# Substitutions in a minibinder against a DUF1995 protein

The target is a DUF1995 domain-containing protein from Cyanobacteriota.

Target sequence: MTSASAPLLPLPHDLAAAESLMRDSVVEALASRLGKRWGASLRFENLRLLPVAFRLAQSLIDAGQTVTMLWPDAGAAALARRDGPEMAENILDFRQWTTRSADGAQDSLLLAVMPQPADYDDFLKVCESHSGSIVMLNGRLEDAAVGIGSVARERRRGFVASWRQAFWLQPLEGGALMRCFPGDWHIYRSDPDGYRQVSIQESRPDPETIAATLAGDESDGLKQQLDTVDRFLDGLRN

Starting minibinder sequence: DDDDDEFEEFLYQIVASFIRFGYTPEELEEFLEEALEALREAGGDIDEEDFEELLEEVRELWDEAKDEINQ

Predicted complex (target, then binder):
Amino acid sequence: MTSASAPLLPLPHDLAAAESLMRDSVVEALASRLGKRWGASLRFENLRLLPVAFRLAQSLIDAGQTVTMLWPDAGAAALARRDGPEMAENILDFRQWTTRSADGAQDSLLLAVMPQPADYDDFLKVCESHSGSIVMLNGRLEDAAVGIGSVARERRRGFVASWRQAFWLQPLEGGALMRCFPGDWHIYRSDPDGYRQVSIQESRPDPETIAATLAGDESDGLKQQLDTVDRFLDGLRN
Amino acid sequence: DDDDDEFEEFLYQIVASFIRFGYTPEELEEFLEEALEALREAGGDIDEEDFEELLEEVRELWDEAKDEINQ
């Protein structure tokens, strides 16, 4: 399934470019009013995430948002306050927010950093207690919804399904996956001469679809991105 | 009694956060040294051997948490 007529969406060549795409996509998503729960993900193993989170928070403030940063637990919040002292009064953990939100401060944008599967129940309470918009940076809630049991199925059909992805950038074995709202999901294959956009899909592709797409004999219809993208993505994989 | 469990939970949260957010073990030790200095300025006292034991525990937790996070 190739969209040879669609224009190339270039992969970013460094972290600053990736963050710029993420910022623009998140701002566009919030302005669209299509939903209140938005994910943004830079799926890299060696990413120094705190500076990225603080820069995103500042970008949203600069765009006119009142931002509260939420961190999964007291340990994460302590680290965040130490490294972001200017933001410290607006840094809470999930349980602190749930307790304080009973007092009705509901016009703040919540930027939730890196909810993990273990945080699922606490984060669900945060989202149920908040009527405004929430951006989840680098969350992994879907990992709490794996399996065939009734709990996993309920999570997949309920809370996990309530999230839209404003931004996604993920190095893959042999390729990359990217989404920039309001655009579609793009799969890129890593060829000897650079990355090649080989598929565009409206829904997030599953691992089987990705594997089939990267293994396919798709023609060289769309233009390659060169050189600096390979170095950036390869560095982030390690 | 149960205070040790709360401390161990908080310590694990700190270690896991440093790993997940891309910090190094050296940066975590730096953080703990800063916290110790702040405690001393507030009138607290932790002897040097107790702090070294804390650092050894943190190093062990780092390896354990890293394995769990990277699985």
């Amino acid at each position: 399934m190739t969209s040879a007529s669609a224009p190339l969406l270039p992969l970013p060549h460094d972290l600053a470019a990736a963050e710029s795409l993420m910022r623009d996509s998140v701002v566009e998503a919030l302005a669209s009013r299509l939903g209140k729960r938005w994910g943004a993900s830079l799926r890299f193993e060696n990413l120094r995430l705190l500076p990225v989170a603080f820069r995103l928070a500042q970008s949203l403030i600069d765009a006119g948002q009142t931002v509260t940063m939420l961190w999964p637990d007291a340990g994460a919040a302590a680290l965040a306050r130490r490294d972001g002292p200017e933001m410290a009064e607006n840094i809470l953990d999930f349980r602190q927010w749930t307790t304080r939100s009973a007092d009705g401060a509901q016009d703040s944008l919540l930027l939730a950093v890196m909810p993990q599967p273990a945080d699922y129940d606490d984060f669900l309470k945060v989202c149920e207690s908040h009527s405004g918009s929430i951006v989840m940076l680098n969350g992994r809630l879907e990992d709490a919804a794996v399996g065939i049991g009734s709990v996993a199925r309920e999570r997949r059909r309920g809370f996990v399904a309530s999230w839209r992805q404003a931004f996604w950038l993920q190095p893959l074995e042999g390729g990359a996956l990217m989404r920039c709202f309001p655009g579609d999901w793009h799969i890129y294959r890593s060829d000897p001469d650079g990355y090649r956009q080989v598929s565009i899909q409206e829904s997030r592709p599953d691992p089987e679809t990705i594997a089939a797409t990267l293994a396919g004999d798709e023609s060289d219809g769309l233009k390659q991105q060169l050189d600096t993208v390979d170095r950036f993505l390869d560095g982030l994989r390690n | 009694d149960d205070d040790d469990d709360e401390f161990e939970e908080f310590l694990y949260q700190i270690v896991a956060s440093f790993i997940r957010f891309g910090y190094t073990p050296e940066e975590l030790e730096e953080f703990l040294e800063e916290a110790l200095e702040a405690l001393r300025e507030a009138g607290g006292d932790i002897d040097e051997e107790d702090f070294e034991e804390l650092l050894e525990e943190v190093r062990e937790l780092w390896d354990e948490a890293k394995d769990e996070i990277n699985q």

All structures and effects on binding described here come from computational prediction, not from laboratory measurement.

## S17A

The S17A mutant is predicted to bind more tightly than the starting design and becomes the current lead. Ser17, in the binder's first helix, rests against target Ala76 and hydrogen-bonds to its backbone. Alanine gives up the bond but keeps the packing, which suggests that a small nonpolar side chain suits this spot better than a hydroxyl, which is costly to take out of water.

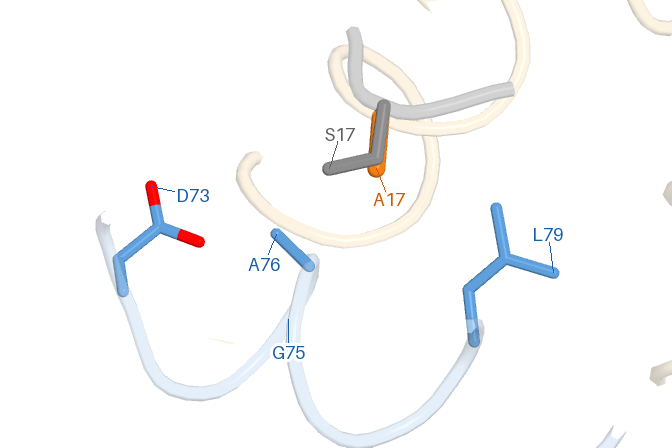
S17A, with the old side chain in gray, the new one in orange, and target Asp73, Gly75, Ala76 and Leu79 in blue. These views use one predicted model apiece and draw its polar contacts as dashes; the text counts only contacts that most of the models share.

## E27Y

With E27Y, predicted binding is far weaker, and the current lead stays. Glu27, in the binder's second helix, forms a salt bridge with target Arg48. Tyrosine removes the charge and adds bulk, either of which could be responsible, but the mutant cannot be placed reliably on the target, so its contacts are unknown.

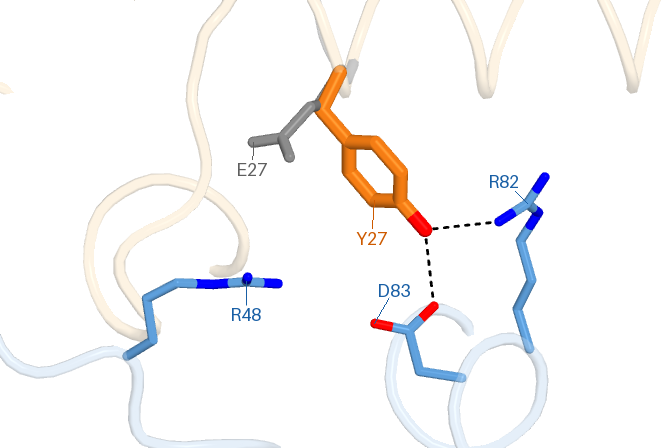
E27Y with target Arg48, Arg82 and Asp83.

## F10L, R20N and F21W

Together, F10L, R20N and F21W weaken predicted binding, and all are dropped. Each lies in the binder's first helix. Phe10 covers target Ala74, Gly75 and Ala78, whereas leucine only grazes the first two. Asn20 keeps the arginine's contact with target Met114 but loses Gln116.

Trp21 occupies much the same hydrophobic patch as the phenylalanine, gaining a backbone hydrogen bond with target Leu49 and losing Met114. Binder Ile14 and Phe31 newly reach target Leu79. The lost packing may outweigh these gains, though no single substitution can be blamed.

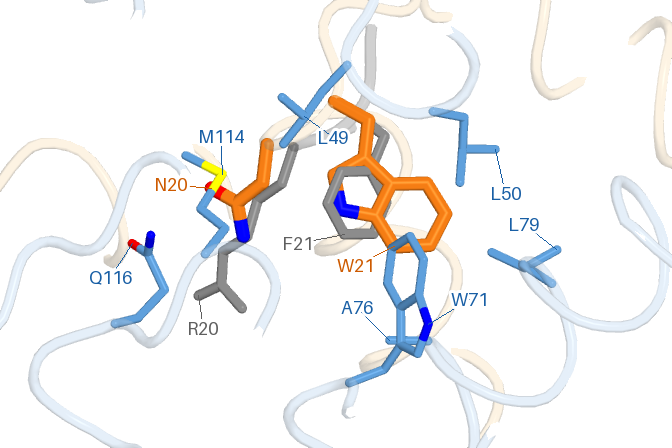
F21W and R20N with target Leu49, Leu50, Trp71, Ala76, Leu79, Met114 and Gln116.

## G22Q

G22Q is predicted to bind far more tightly and is carried forward. Gly22, in the loop after the binder's first helix, only brushes target Leu47 and Arg48. Glutamine lies against Arg48 and hydrogen-bonds to the backbone of target Glu45. Binder Phe21 also gains contact with target Val113, and binder Phe31 with target Ala78. A long polar side chain seems to fill space that glycine leaves empty.

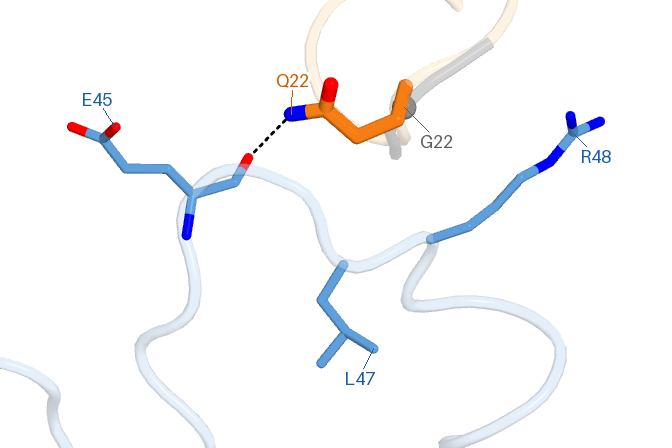
G22Q with target Glu45, Leu47 and Arg48.

## I14L, F21E and A65V

The mutant combining I14L, F21E and A65V is predicted to bind more tightly, and all three substitutions enter the current lead. Binder Leu14 touches target Gly75, as isoleucine does, and position 65, in the third helix, has no persistent target contact either way.

The contacts change most at binder position 21. Glutamate gives up the ring's packing against target Trp71, Val113 and Met114, but keeps Leu49, Leu50 and Leu79. It hydrogen-bonds to the backbone of Leu49 and Leu50, while its own backbone bonds to target Arg48. Those leucines begin a helix, where free backbone NH groups generally welcome a carboxylate.

Nearby, binder Ala17 reaches target Leu79, and binder Tyr23 trades packing against Arg48 for a hydrogen bond. Binder Arg20 loses target Gln116, and binder Gln22 loses its bond to target Glu45. Capping of the target helix is a plausible source of the gain, but F21E is not tested alone.

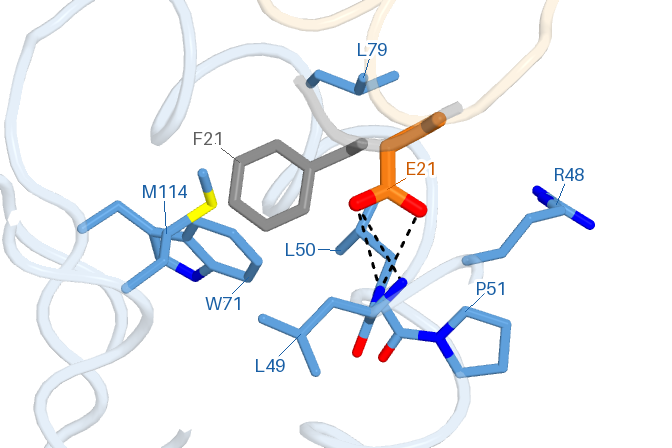
F21E with target Arg48, Leu49, Leu50, Pro51, Trp71, Leu79 and Met114.

## L36A

L36A leaves predicted binding about the same and is not kept. Neither leucine nor alanine at this position in the binder's second helix makes lasting contact with the target.

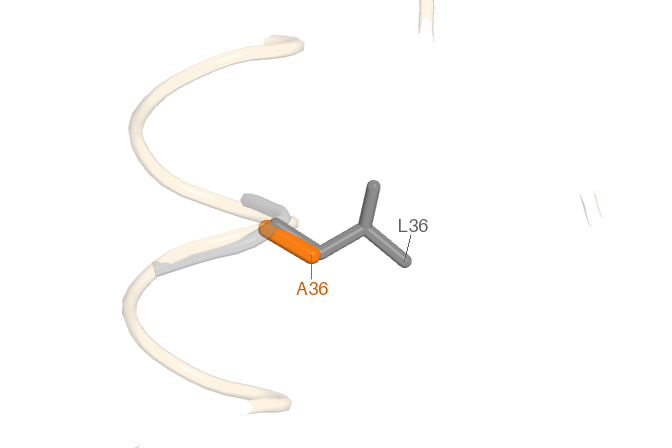
L36A, with no target residue close enough to draw.

## D1S, D2M and F18M

The D1S, D2M and F18M mutant is predicted to bind about as tightly as the current lead, which stays. The binder's first two residues do not engage the target before or after. In the first helix, Met18 takes over the phenylalanine's packing against target Leu79, so either hydrophobic side chain appears adequate. Binder Phe31 gains contact with Leu79 as binder Ala17 loses it, and binder Leu14 loses target Gly75.

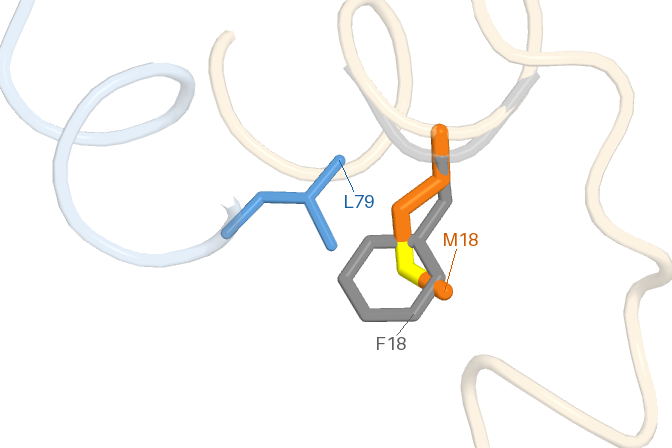
F18M with target Leu79.

## A17V, E21Q and E34K

Predicted binding falls sharply with A17V, E21Q and E34K, and the mutant is set aside. Binder Val17 still meets target Ala76 and Leu79. Binder Gln21 keeps the glutamate's hydrogen bonds but lacks its charge and its contact with Leu79. In the binder's second helix, Lys34 abolishes the salt bridge to target Arg82.

Around target Arg48, binder Gln22 switches from packing to a backbone hydrogen bond, and binder Tyr23 from hydrogen bonding to packing. Binder Arg20 regains target Gln116. The loss of both negative charges is a likely cause, and valine's bulk may contribute, but the effects cannot be separated.

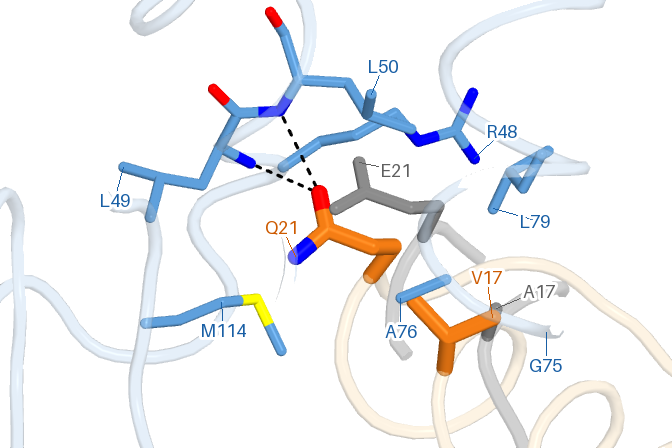
E21Q and A17V with target Arg48, Leu49, Leu50, Gly75, Ala76, Leu79 and Met114.

## F7L

F7L makes little difference to predicted binding, so Phe7 remains. Although this position belongs to the binder's first helix, which lies against the target, neither side chain makes a stable contact.

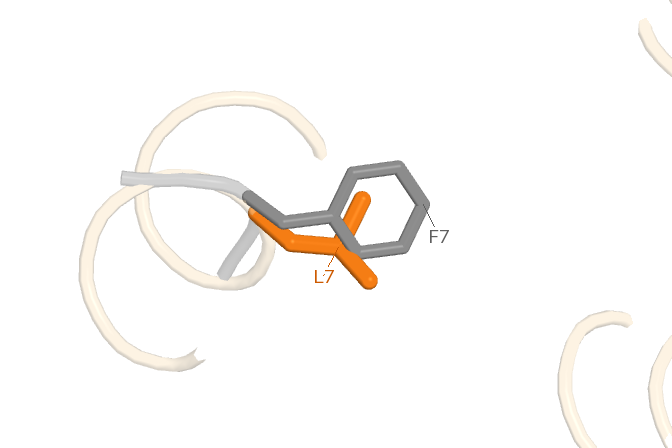
F7L, with no target residue near enough to show.

## Y23S

The Y23S mutant is predicted to bind more weakly and is discarded. From the binder's loop, Tyr23 hydrogen-bonds to target Arg48 and Asp83 and leans on Leu79. Serine keeps none of these contacts. It also carries a hydroxyl, but presumably lacks the reach and packing surface that the ring provides.

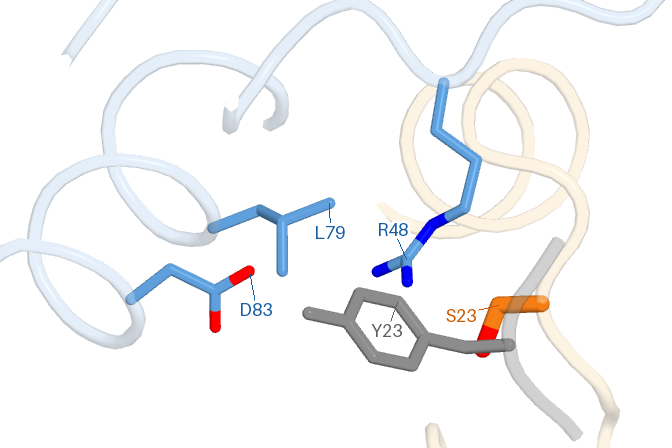
Y23S with target Arg48, Leu79 and Asp83.

## D67A

With D67A, predicted binding is essentially unchanged, and the current lead stands. The substitution removes a charge from the binder's third helix, at a position where neither residue holds a contact with the target.

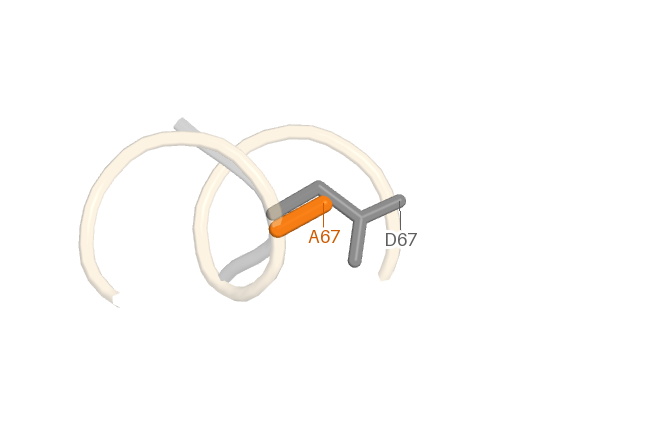
D67A, with no target residue in drawing range.

## D2M

D2M alone is predicted to bind much like the current lead and is not adopted. At the start of the binder's first helix, neither aspartate nor methionine forms a persistent target contact.

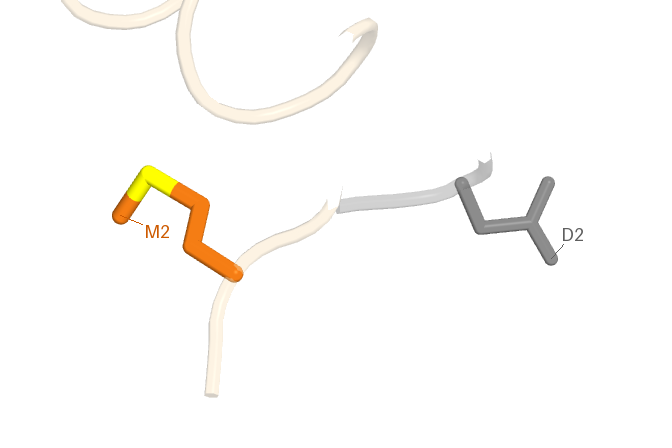
D2M, with the old binder laid onto the new pose and no target residue close enough to draw.

## R20V, Q22W and F31Y

Combining R20V, Q22W and F31Y gives a mutant predicted to bind far more weakly, and it goes no further. In the current lead, Arg20 contacts target Met114, Gln22 lies against target Arg48, and Phe31, in the second helix, meets target Ala78 and Arg82. Valine shortens the reach, tryptophan may crowd the loop, and tyrosine may bury a hydroxyl. No dependable model of the complex emerges, so the cause remains unresolved.

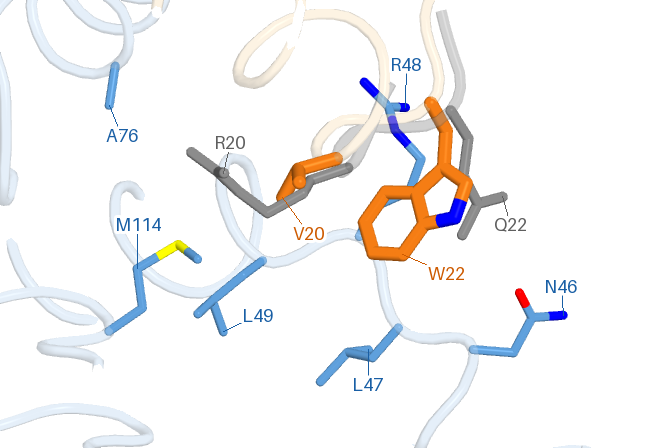
Q22W and R20V, laid onto the earlier design's pose, with target Asn46, Leu47, Arg48, Leu49, Ala76 and Met114.

## Q13S

Predicted binding holds about level with Q13S, and glutamine is retained. Gln13, in the binder's first helix, touches target Asp73 and hydrogen-bonds to the backbone of Ala74 and Gly75. Serine loses only the bond to Ala74, which therefore seems dispensable.

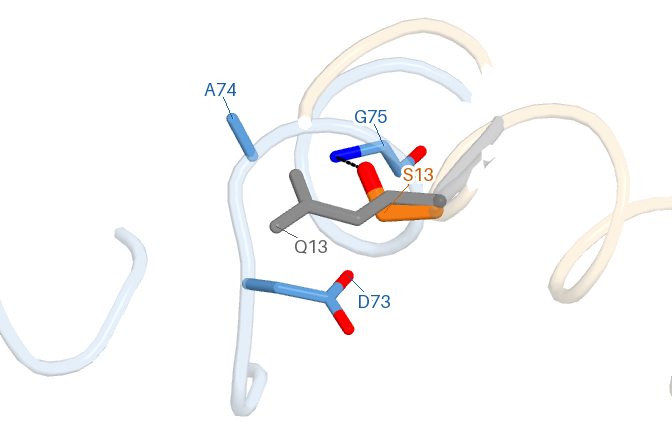
Q13S with target Asp73, Ala74 and Gly75.

## A17D

A17D is predicted to bind far more weakly, so alanine stays. Binder Ala17 sits against target Ala76 and Leu79, and the mutant has no reliable placement to compare. Burying a charge against these nonpolar residues is probably costly, consistent with the predicted preference for alanine over serine.

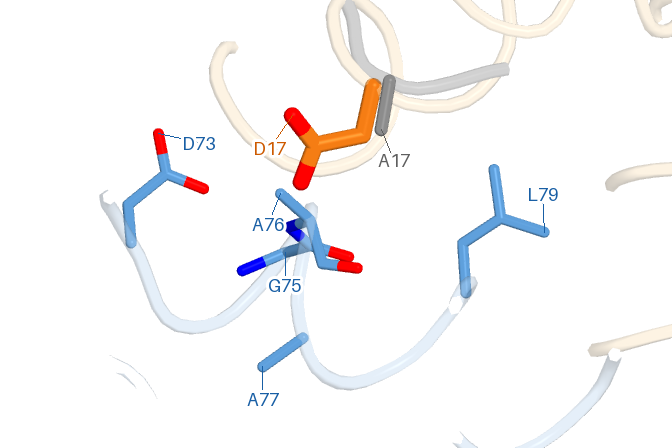
A17D, laid onto the earlier design's pose, with target Asp73, Gly75, Ala76, Ala77 and Leu79.

## D2M, F18M and E57K

D2M, F18M and E57K together produce no clear change in predicted binding, and none is kept. Binder position 2 and third-helix position 57 have no lasting target contact in either form. Binder Met18 again meets target Leu79, with the same shifts as before: binder Phe31 replaces Ala17 against Leu79, and binder Leu14 leaves target Gly75.

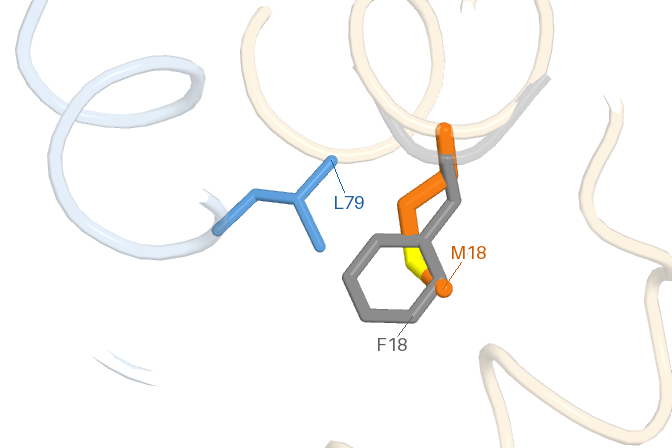
F18M beside target Leu79.

## E30L

The E30L mutant is predicted to bind about as tightly as the current lead and does not replace it. From the binder's second helix, both glutamate and leucine only skim target Arg82, so this charge appears to contribute little.

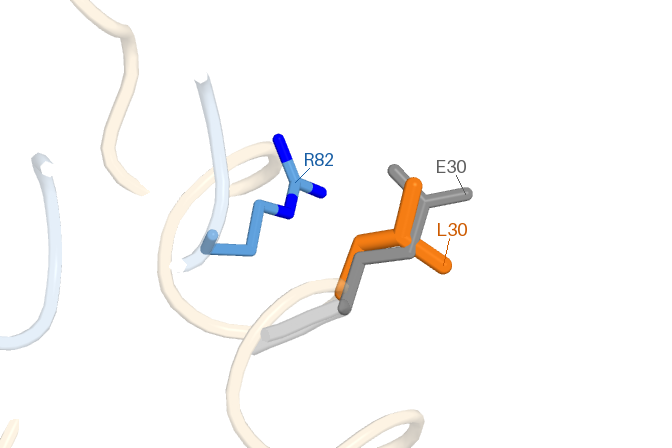
E30L with target Arg82.

## The design with I14L, S17A, F21E, G22Q and A65V

The best design overall carries these five substitutions. It is predicted to bind far more tightly than the starting design, and its interface is modelled with confidence.

Final sequence: DDDDDEFEEFLYQLVAAFIREQYTPEELEEFLEEALEALREAGGDIDEEDFEELLEEVRELWDEVKDEINQ

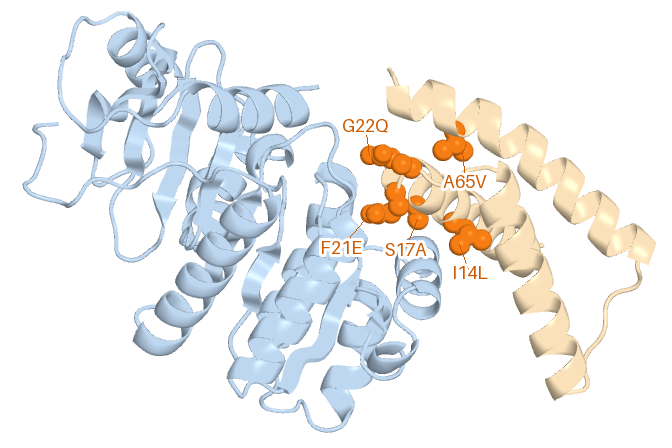
The final complex, with the target in pale blue, the binder in pale orange, and side chains that differ from the start as orange spheres.

## What this target wants from a binder

The predictions favor an interface built on the binder's first helix and the following loop. Single substitutions give the clearest support for small, nonpolar Ala17 against target Ala76 and Leu79, for Gln22 alongside target Arg48, and for Tyr23 spanning target Arg48 and Asp83. Binder Glu21, bonded to the backbone of target Leu49 and Leu50, and binder Glu34, paired with target Arg82, also appear favorable, though only combined substitutions test them. The same caveat applies to the packing of binder Phe10, Arg20 and Phe31.

In these models, the binder tolerates serine at 13, methionine at 18 and leucine at 30, and the substitutions tried solely outside the interface change little. The predictions argue against aspartate at 17, shortening Tyr23 to serine, and tyrosine at 27, even though Glu27's early salt bridge is absent from the final interface. With less certainty about which substitution is responsible, they also discourage removing the negative charges at 21 and 34 or placing tryptophan at 21 or 22.